A nanobody against ribosomal RNA large subunit methyltransferase E

A tryptophan on one of the target's helices offers a binder a broad aromatic surface, with other nonpolar side chains beside it and charged ones around the edge. The target is the bacterial ribosomal RNA large subunit methyltransferase E, and the binder is a nanobody.

Target sequence: MAYNRKDSYYQQAKAEGYRSRAAFKLKELEQKFSLLRPGARVLDLGCWPGGWVQVAAKRVGPKGKVVGIDLVRTEPLPHPQVSLFEGDVRDEEILQQAEEIAGGKFDVVISDMSPKHTGIKEVDQAGTAHSVELAFWVSTQVLKSGGALLVKAFPSGDLDRFLPELKQSFKRFQRIGLKSTRKTSKEFYICCSGYSPKNTDCDRQ

Starting nanobody: QVQLQESGGGLVQAGGSLRLSCAASGSTSTFLFSTWYRQAPGKQREWVATMFLFGSIFYASSVEGRFTLSRDNAKNTVYLQMNSLKPEDTAVYYCNLLQLGVNYWGQGTQVTVSS

Predicted complex (target, then binder):
Amino acid sequence: MAYNRKDSYYQQAKAEGYRSRAAFKLKELEQKFSLLRPGARVLDLGCWPGGWVQVAAKRVGPKGKVVGIDLVRTEPLPHPQVSLFEGDVRDEEILQQAEEIAGGKFDVVISDMSPKHTGIKEVDQAGTAHSVELAFWVSTQVLKSGGALLVKAFPSGDLDRFLPELKQSFKRFQRIGLKSTRKTSKEFYICCSGYSPKNTDCDRQ
Amino acid sequence: QVQLQESGGGLVQAGGSLRLSCAASGSTSTFLFSTWYRQAPGKQREWVATMFLFGSIFYASSVEGRFTLSRDNAKNTVYLQMNSLKPEDTAVYYCNLLQLGVNYWGQGTQVTVSS
Repeated sequence: MAYNRKDSYYQQAKAEGYRSRAAFKLKELEQKFSLLRPGARVLDLGCWPGGWVQVAAKRVGPKGKVVGIDLVRTEPLPHPQVSLFEGDVRDEEILQQAEEIAGGKFDVVISDMSPKHTGIKEVDQAGTAHSVELAFWVSTQVLKSGGALLVKAFPSGDLDRFLPELKQSFKRFQRIGLKSTRKTSKEFYICCSGYSPKNTDCDRQ
Repeated sequence: QVQLQESGGGLVQAGGSLRLSCAASGSTSTFLFSTWYRQAPGKQREWVATMFLFGSIFYASSVEGRFTLSRDNAKNTVYLQMNSLKPEDTAVYYCNLLQLGVNYWGQGTQVTVSS
């Protein structure tokens, strides 16, 4: 964690106009999974300072939509397909506004959140499983059928107890570690696709 | 298969309290998300509160500080304690439990808060 913050990825991000080296994590994930297609609607959870939004905006193009939400204000970006909200992803009104601005439910939910960045005391104290849980909960609200969830995770027993719910809600489940991850980090990413939840009441058959 | 039985609704004066229960049968595992929604006549269904697998609880701003969500795993039951009730809280309250990719819904319980 205290290693040189200006490593080669940091310098490359600055040279290419990205707001953070995290941009290269999403570029690497895109090479593997190809989730951010032209015209797609993308929701970025915990978007500050905007590196993932920059990558997503380029990938989805001018006919797509990228909505970013963070508790911290994210400086505006010069892309008409981008909308940024300062707000709490737990707030259903914020999620409804995000869906309205996007013009419908999202094709992809992406999250690089960690417990230190959620601002939720219980989540921040309980570890990274809760960040995955939060990103999935948001997905149950705004992700369209067939959509994808891409989320940062850290190994833990709590995460392992949670994973069956992801595997049952999505047709595909994959995990990956990235070359762009700092050597001092145990982070990895979970990519779920083919969102297909089921309902059992008379209004939800 | 999980089946849900909601109870605890009724008529109450403004400022009063009710405790709603959502009892699940047929399930042996803990619920991933335990959620209450409500729907007033002529309005869209509104999210009220959600409890996550690991105990984090989130409330709609309209009920935060007045409603408390809790769970008794031994009874497979989720509770919504509703205090300082207002006429605006009048609605049918629905329980939703997510488990292993399936959203289970109850039939709803009516809460009516009179002035």

Numbering runs sequentially along each chain and follows no antibody scheme. All structures here are predicted, and every change in binding is a computational model's assessment of them, not a measurement.

The tryptophan is the target's W137, and the nanobody starts with F33, W47, T50 and F52 against it. CDR1 and CDR2 also cover the target's F136 and F162, while CDR3 runs past the target's E165 to a loop spanning K198 to T200. Each variant is built on the running best, initially this starting design, and compared with it.

The first variant combines F to L at position 54 with Y to N at position 104, and it scores below the start. F54, in CDR2, lies against the target's A129, H130, E133, D158 and F162, and Y104, in CDR3, rests on the target's T200. Losing either ring could cost packing, but the variant has no reliable pose to inspect.

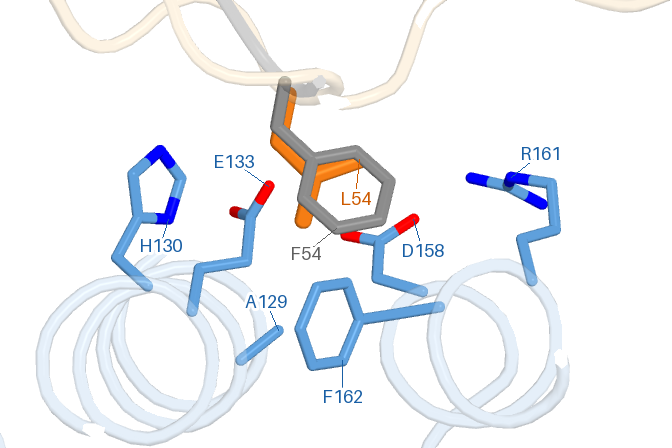
F to L at position 54 near the target's H130, E133 and F162, with the old side chain gray, the new one orange and target residues blue. In every panel, a dashed line is a polar contact in that particular model; a bond that most other predictions lack is treated as absent in the text.

With Q to R at position 99, predicted affinity decreases. This CDR3 glutamine only grazes the target's E165. An arginine might be expected to pair with that carboxylate, but the model cannot place the variant confidently, and the contacts leave the loss unexplained.

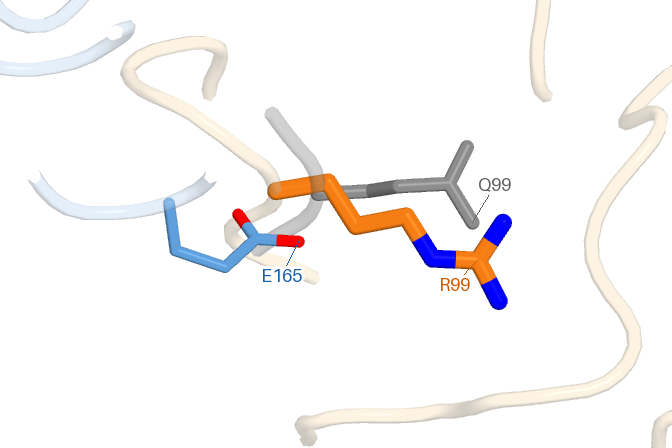
Q to R at position 99, overlaid on the earlier pose, beside the target's E165.

L to F at position 98 gives a poorer predicted binder. The CDR3 leucine sits against the target's F136. Phenylalanine is also hydrophobic, but its larger, rigid ring may not fit the same space, although the pose is too uncertain to show this.

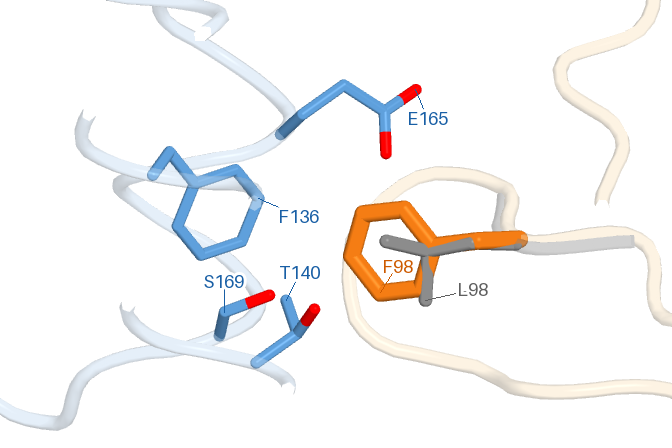
L to F at position 98, overlaid on the earlier pose, with the target's F136, T140 and E165.

S to D at position 56 is predicted to strengthen binding. The CDR2 serine merely brushes the target's H130, whereas the aspartate hydrogen-bonds to it and forms a salt bridge with the target's R90. These polar contacts plausibly outweigh the packing that the binder's W47 loses on the target's W137. The variant becomes the running best.

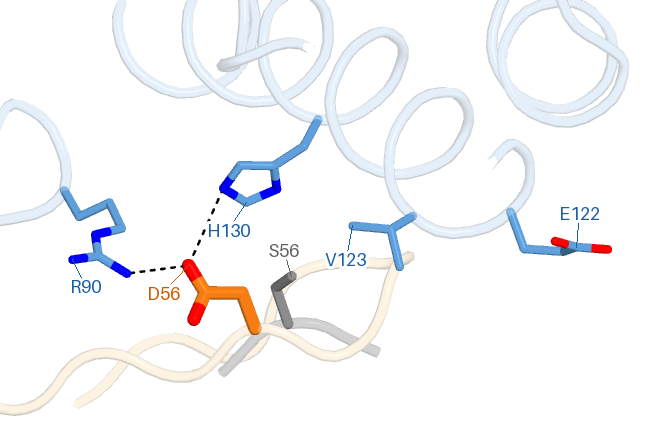
S to D at position 56 with the target's R90 and H130.

Pairing F to Y at position 33 with N to Q at position 103 makes predicted affinity much lower. F33, in CDR1, nestles against the target's E133, F136 and W137, where an added hydroxyl could be awkward to bury. N103, in CDR3, shares backbone hydrogen bonds with the target's K198 and T200. No dependable pose emerges to show which region suffers.

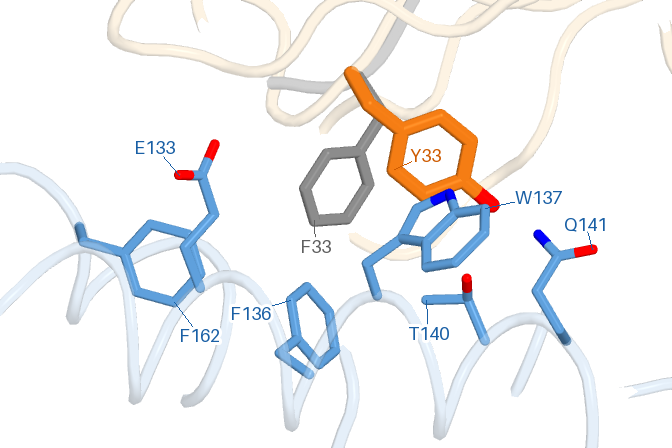
F to Y at position 33, overlaid on the earlier pose, among the target's E133, F136 and W137.

On its own, N to Q at position 103 scores below the running best. The backbone pairing with the target's K198 and T200 survives, but the asparagine's additional hydrogen bond to the K198 backbone is gone, as is its packing on the target's N199. One extra methylene probably carries the amide past its partner. Since the previous pair fares worse still, the tyrosine at 33 likely adds a cost of its own.

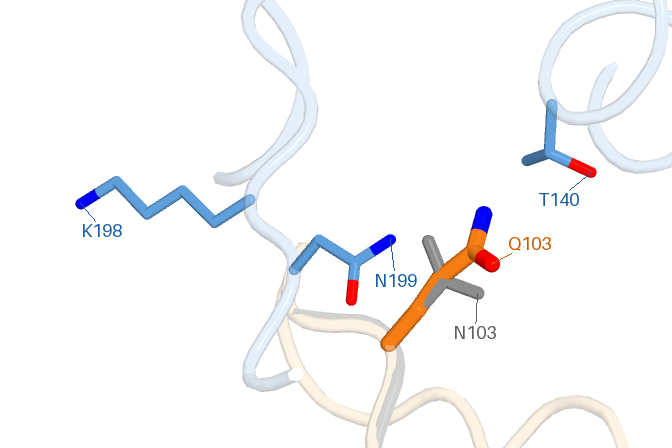
N to Q at position 103 beside the target's K198 and N199.

F to Y at position 52 together with F to Q at position 54 is predicted to weaken binding greatly. In the running best, F52 contacts the target's R90, E133, L134 and W137, and F54 covers the neighboring patch between A129 and F162. Both substitutions add polarity to closely packed CDR2 positions, a possible cause, though the variant's placement is unresolved.

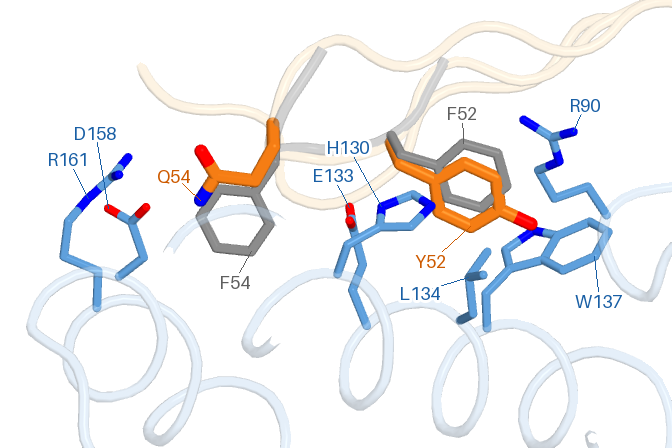
F to Y at position 52 and F to Q at position 54, overlaid on the earlier pose, near the target's E133, L134, W137 and D158.

With L to Y at position 32 and L to D at position 100, predicted affinity increases. The contacts do not explain this. In CDR1, L32 touches the target's F136, F162 and E165, while the tyrosine has no consistent partner. In CDR3, D100 retains the backbone hydrogen bond to the target's E165, but gives up the leucine's packing on E165 and Q168 and brings like charges together. The binder's G101 also loses its backbone bond to the target's K198. Both substitutions pass into the running best.

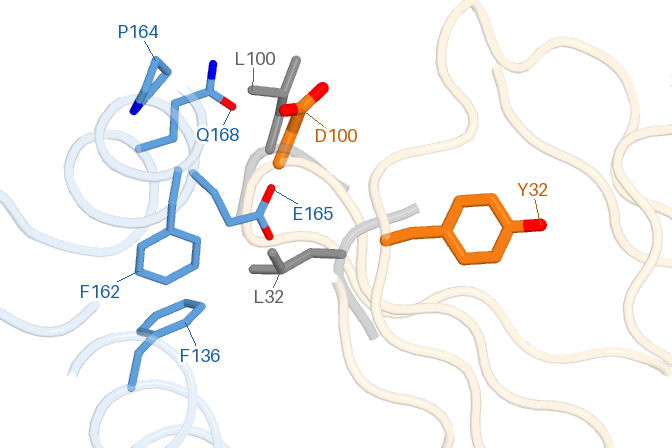
L to Y at position 32 and L to D at position 100, with the target's F136, F162, E165 and Q168.

T to S at position 50 plus F to Y at position 58, both in CDR2, yields a much poorer predicted binder. Threonine packs on the target's W137, and serine, lacking the methyl group, hardly reaches it. Position 58 lies against the target's R90 with either ring. The loosened contact with the tryptophan is the visible change, but the new tyrosine hydroxyl may also contribute.

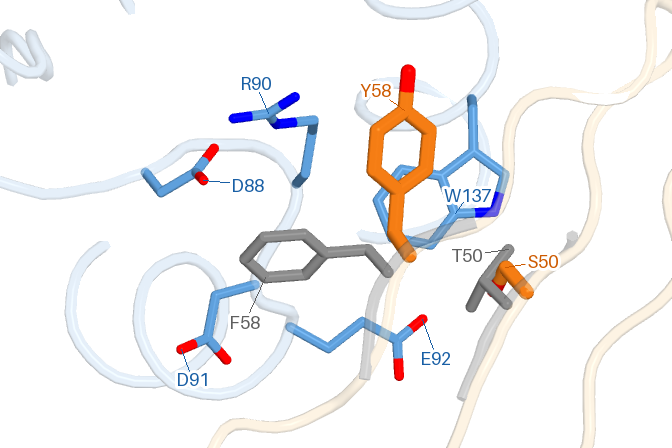
T to S at position 50 and F to Y at position 58, with the target's R90 and W137.

Combining F to S at position 54 with L to I at position 98 lowers predicted affinity sharply. The serine hydrogen-bonds to the target's E133 but cannot cover the patch that the ring occupied. The isoleucine, branched closer to the backbone, leaves the target's F136 and only skims T140 and E165. Hydrogen bonding seems inadequate compensation for the packing lost at these positions.

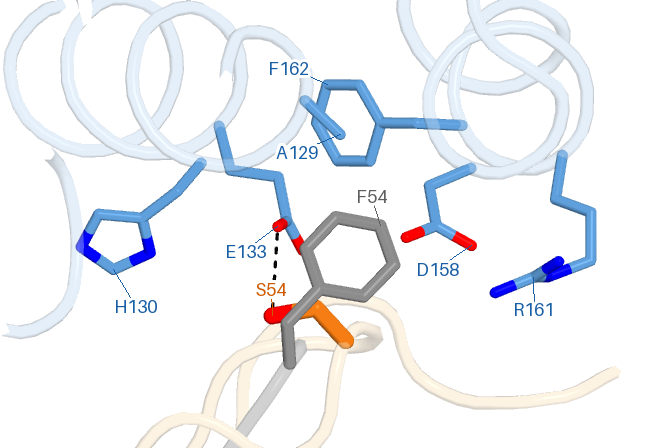
F to S at position 54 with the target's H130, E133 and F162.

The variant with F to G at position 54 and D to N at position 56 scores far below the running best. Glycine removes the ring altogether and makes CDR2 more flexible. Asparagine removes a charge, although D56 has no steady target contact in the current running best. That makes the missing ring the likelier cause, but there is no trustworthy pose to check.

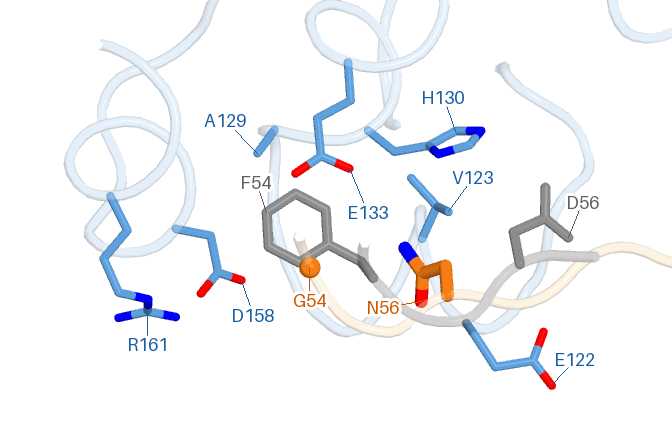
F to G at position 54 and D to N at position 56, near the target's H130, E133 and D158.

For F to W at position 33 with F to K at position 54, predicted affinity is far lower. F33 now touches the target's F162 as well as E133, F136 and W137, so an indole may be too bulky. A lysine at 54 could in principle pair with the target's E133 or D158, but it lacks the ring's flat face. The model settles on no clear binding mode.

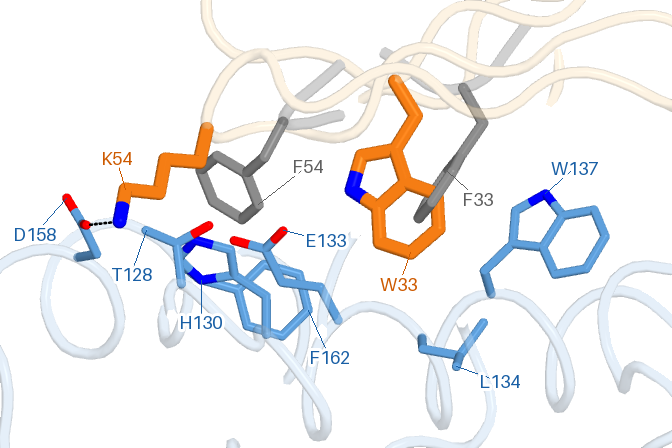
F to W at position 33 and F to K at position 54, with the target's E133, W137, D158 and F162.

F to P at position 31, made alongside F to Y at position 58, is predicted to weaken binding substantially. Neither residue at 31, in CDR1, holds a contact with the target, and position 58 stays on the target's R90, so the contacts offer no explanation. Proline might distort CDR1, or the hydroxyl at 58 might carry a penalty.

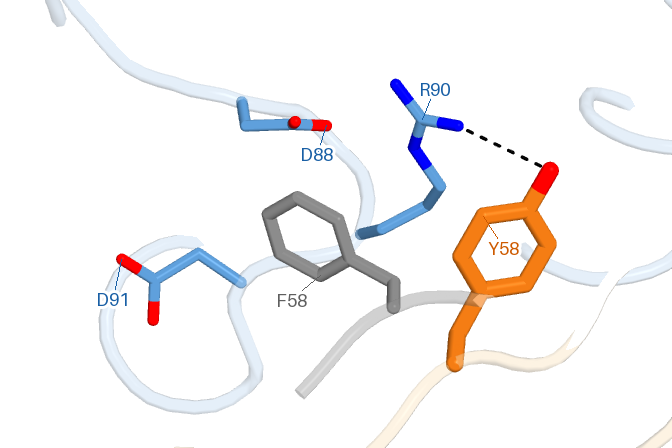
F to Y at position 58 beside the target's D88, R90 and D91.

Predicted affinity drops steeply with F to I at position 31 and F to M at position 54. Position 31 again has no stable target contact, but the nanobody shifts. The methionine touches the target's A126, D158 and R161, keeping only D158 of the ring's partners. Hydrophobicity alone may be insufficient at 54, or F31 may help shape the binder from within.

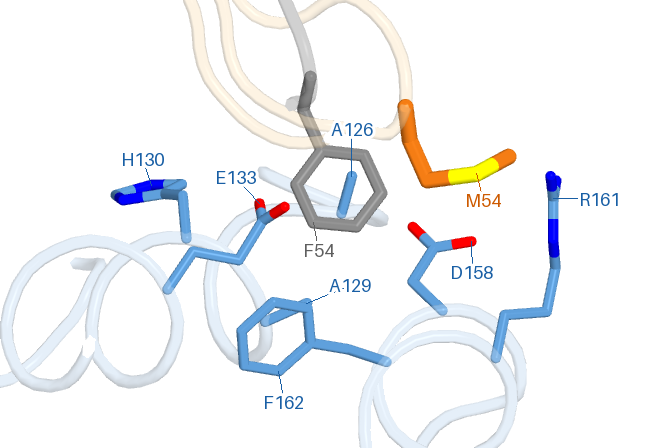
F to M at position 54 with the target's A126, D158, R161 and F162.

Y to A at position 32 with D to N at position 100 produces a better predicted binder. The small alanine packs on the target's E165, where the tyrosine had no lasting contact. The asparagine keeps the backbone hydrogen bond to E165 and removes the neighboring negative charge, which probably relieves repulsion. In the framework, the binder's R45 and Y94 gain packing on the target's R204. Either substitution could account for the gain, and both enter the running best.

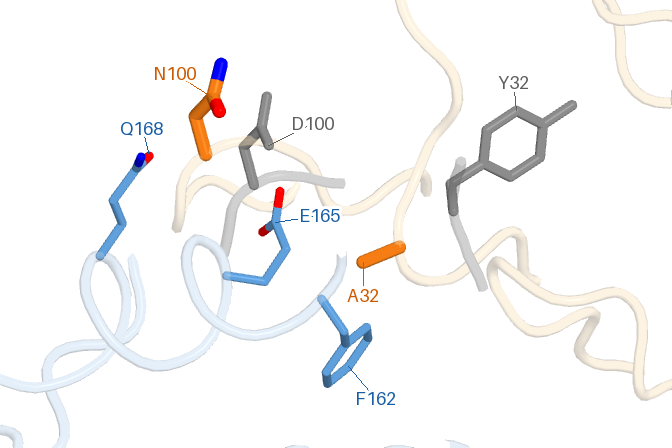
Y to A at position 32 and D to N at position 100, with the target's F162, E165 and Q168.

N to S at position 100 and N to T at position 103 together score far below the running best. The bond from position 100 to the target's E165 uses the backbone and has already persisted through leucine, aspartate and asparagine. Suspicion therefore falls more on 103, where threonine lacks the amide suited to the target's K198 backbone, though the pose is too doubtful to confirm it.

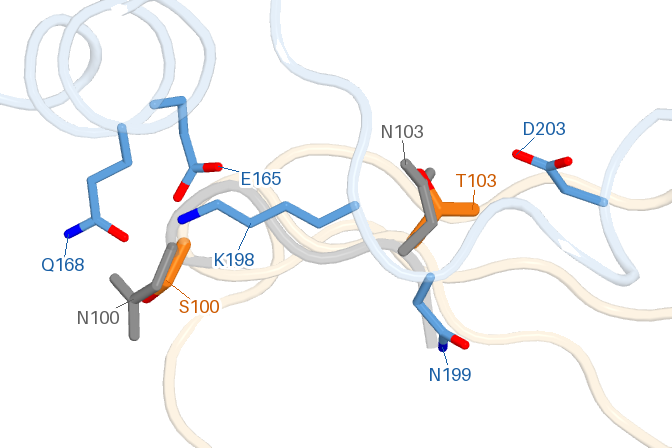
N to S at position 100 and N to T at position 103, near the target's E165, K198 and N199.

F to Y at position 58 with N to T at position 103 makes a far poorer predicted binder. The tyrosine leaves the target's R90 and W137 for H130, and the binder's W47 moves against R90. The threonine loses the hydrogen bonds to the target loop and only just reaches T200. The binder's F54 also loses its hold on the target's A129 and its backbone bond to E133, and the binder's R45 no longer bonds to the target's R204 backbone. The interface seems to loosen at both ends, and neither substitution is carried forward.

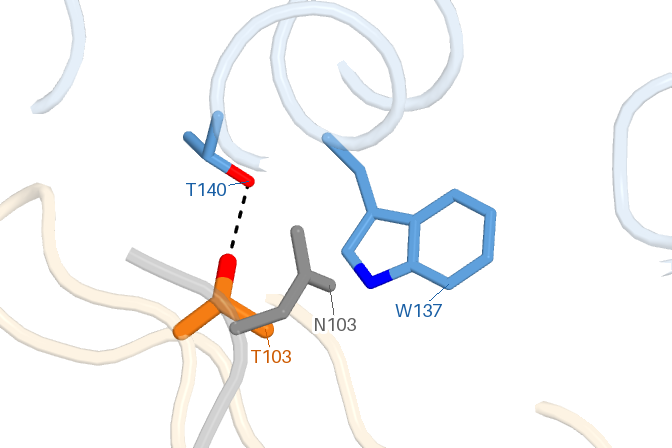
N to T at position 103, with the old binder overlaid on the new pose, near the target's W137 and T140.

The best design overall differs from the start by L to A at position 32, S to D at position 56 and L to N at position 100. Its predicted affinity is far higher than the start's, and its interface is modelled with confidence.

Final nanobody: QVQLQESGGGLVQAGGSLRLSCAASGSTSTFAFSTWYRQAPGKQREWVATMFLFGDIFYASSVEGRFTLSRDNAKNTVYLQMNSLKPEDTAVYYCNLLQNGVNYWGQGTQVTVSS

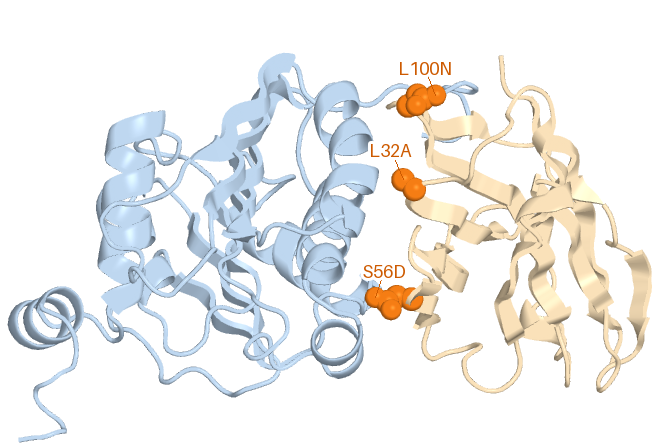
The whole final complex, with the target pale blue, the binder pale orange and side chains that differ from the start as orange spheres.

For this target, the predictions favor a closely fitted nonpolar center. The binder's F33, W47, T50, F52 and F58 gather around the target's W137, its L98 meets F136, and its F54 covers the patch between A129 and F162. They favor keeping phenylalanine at 33, 52, 54 and 58, threonine at 50 and leucine at 98. Every variant that alters one of these scores lower, even with a change as mild as an added hydroxyl, although only position 98 is tested alone.

Around that center, the predictions favor short side chains. Aspartate suits binder position 56, near the target's H130 and R90, though its contacts vary and the final model lacks the salt bridge. Beside the target's E165, the preferred pair is alanine at 32 and neutral asparagine at 100. Asparagine at 103 fits the target's K198 to T200 loop, adding a side-chain bond to the backbone pairing. The changes to avoid, as modelled, are a longer or branched residue at 103, arginine at 99, a larger ring at 98, and trading the phenylalanine at 54 for a smaller, flexible or polar residue.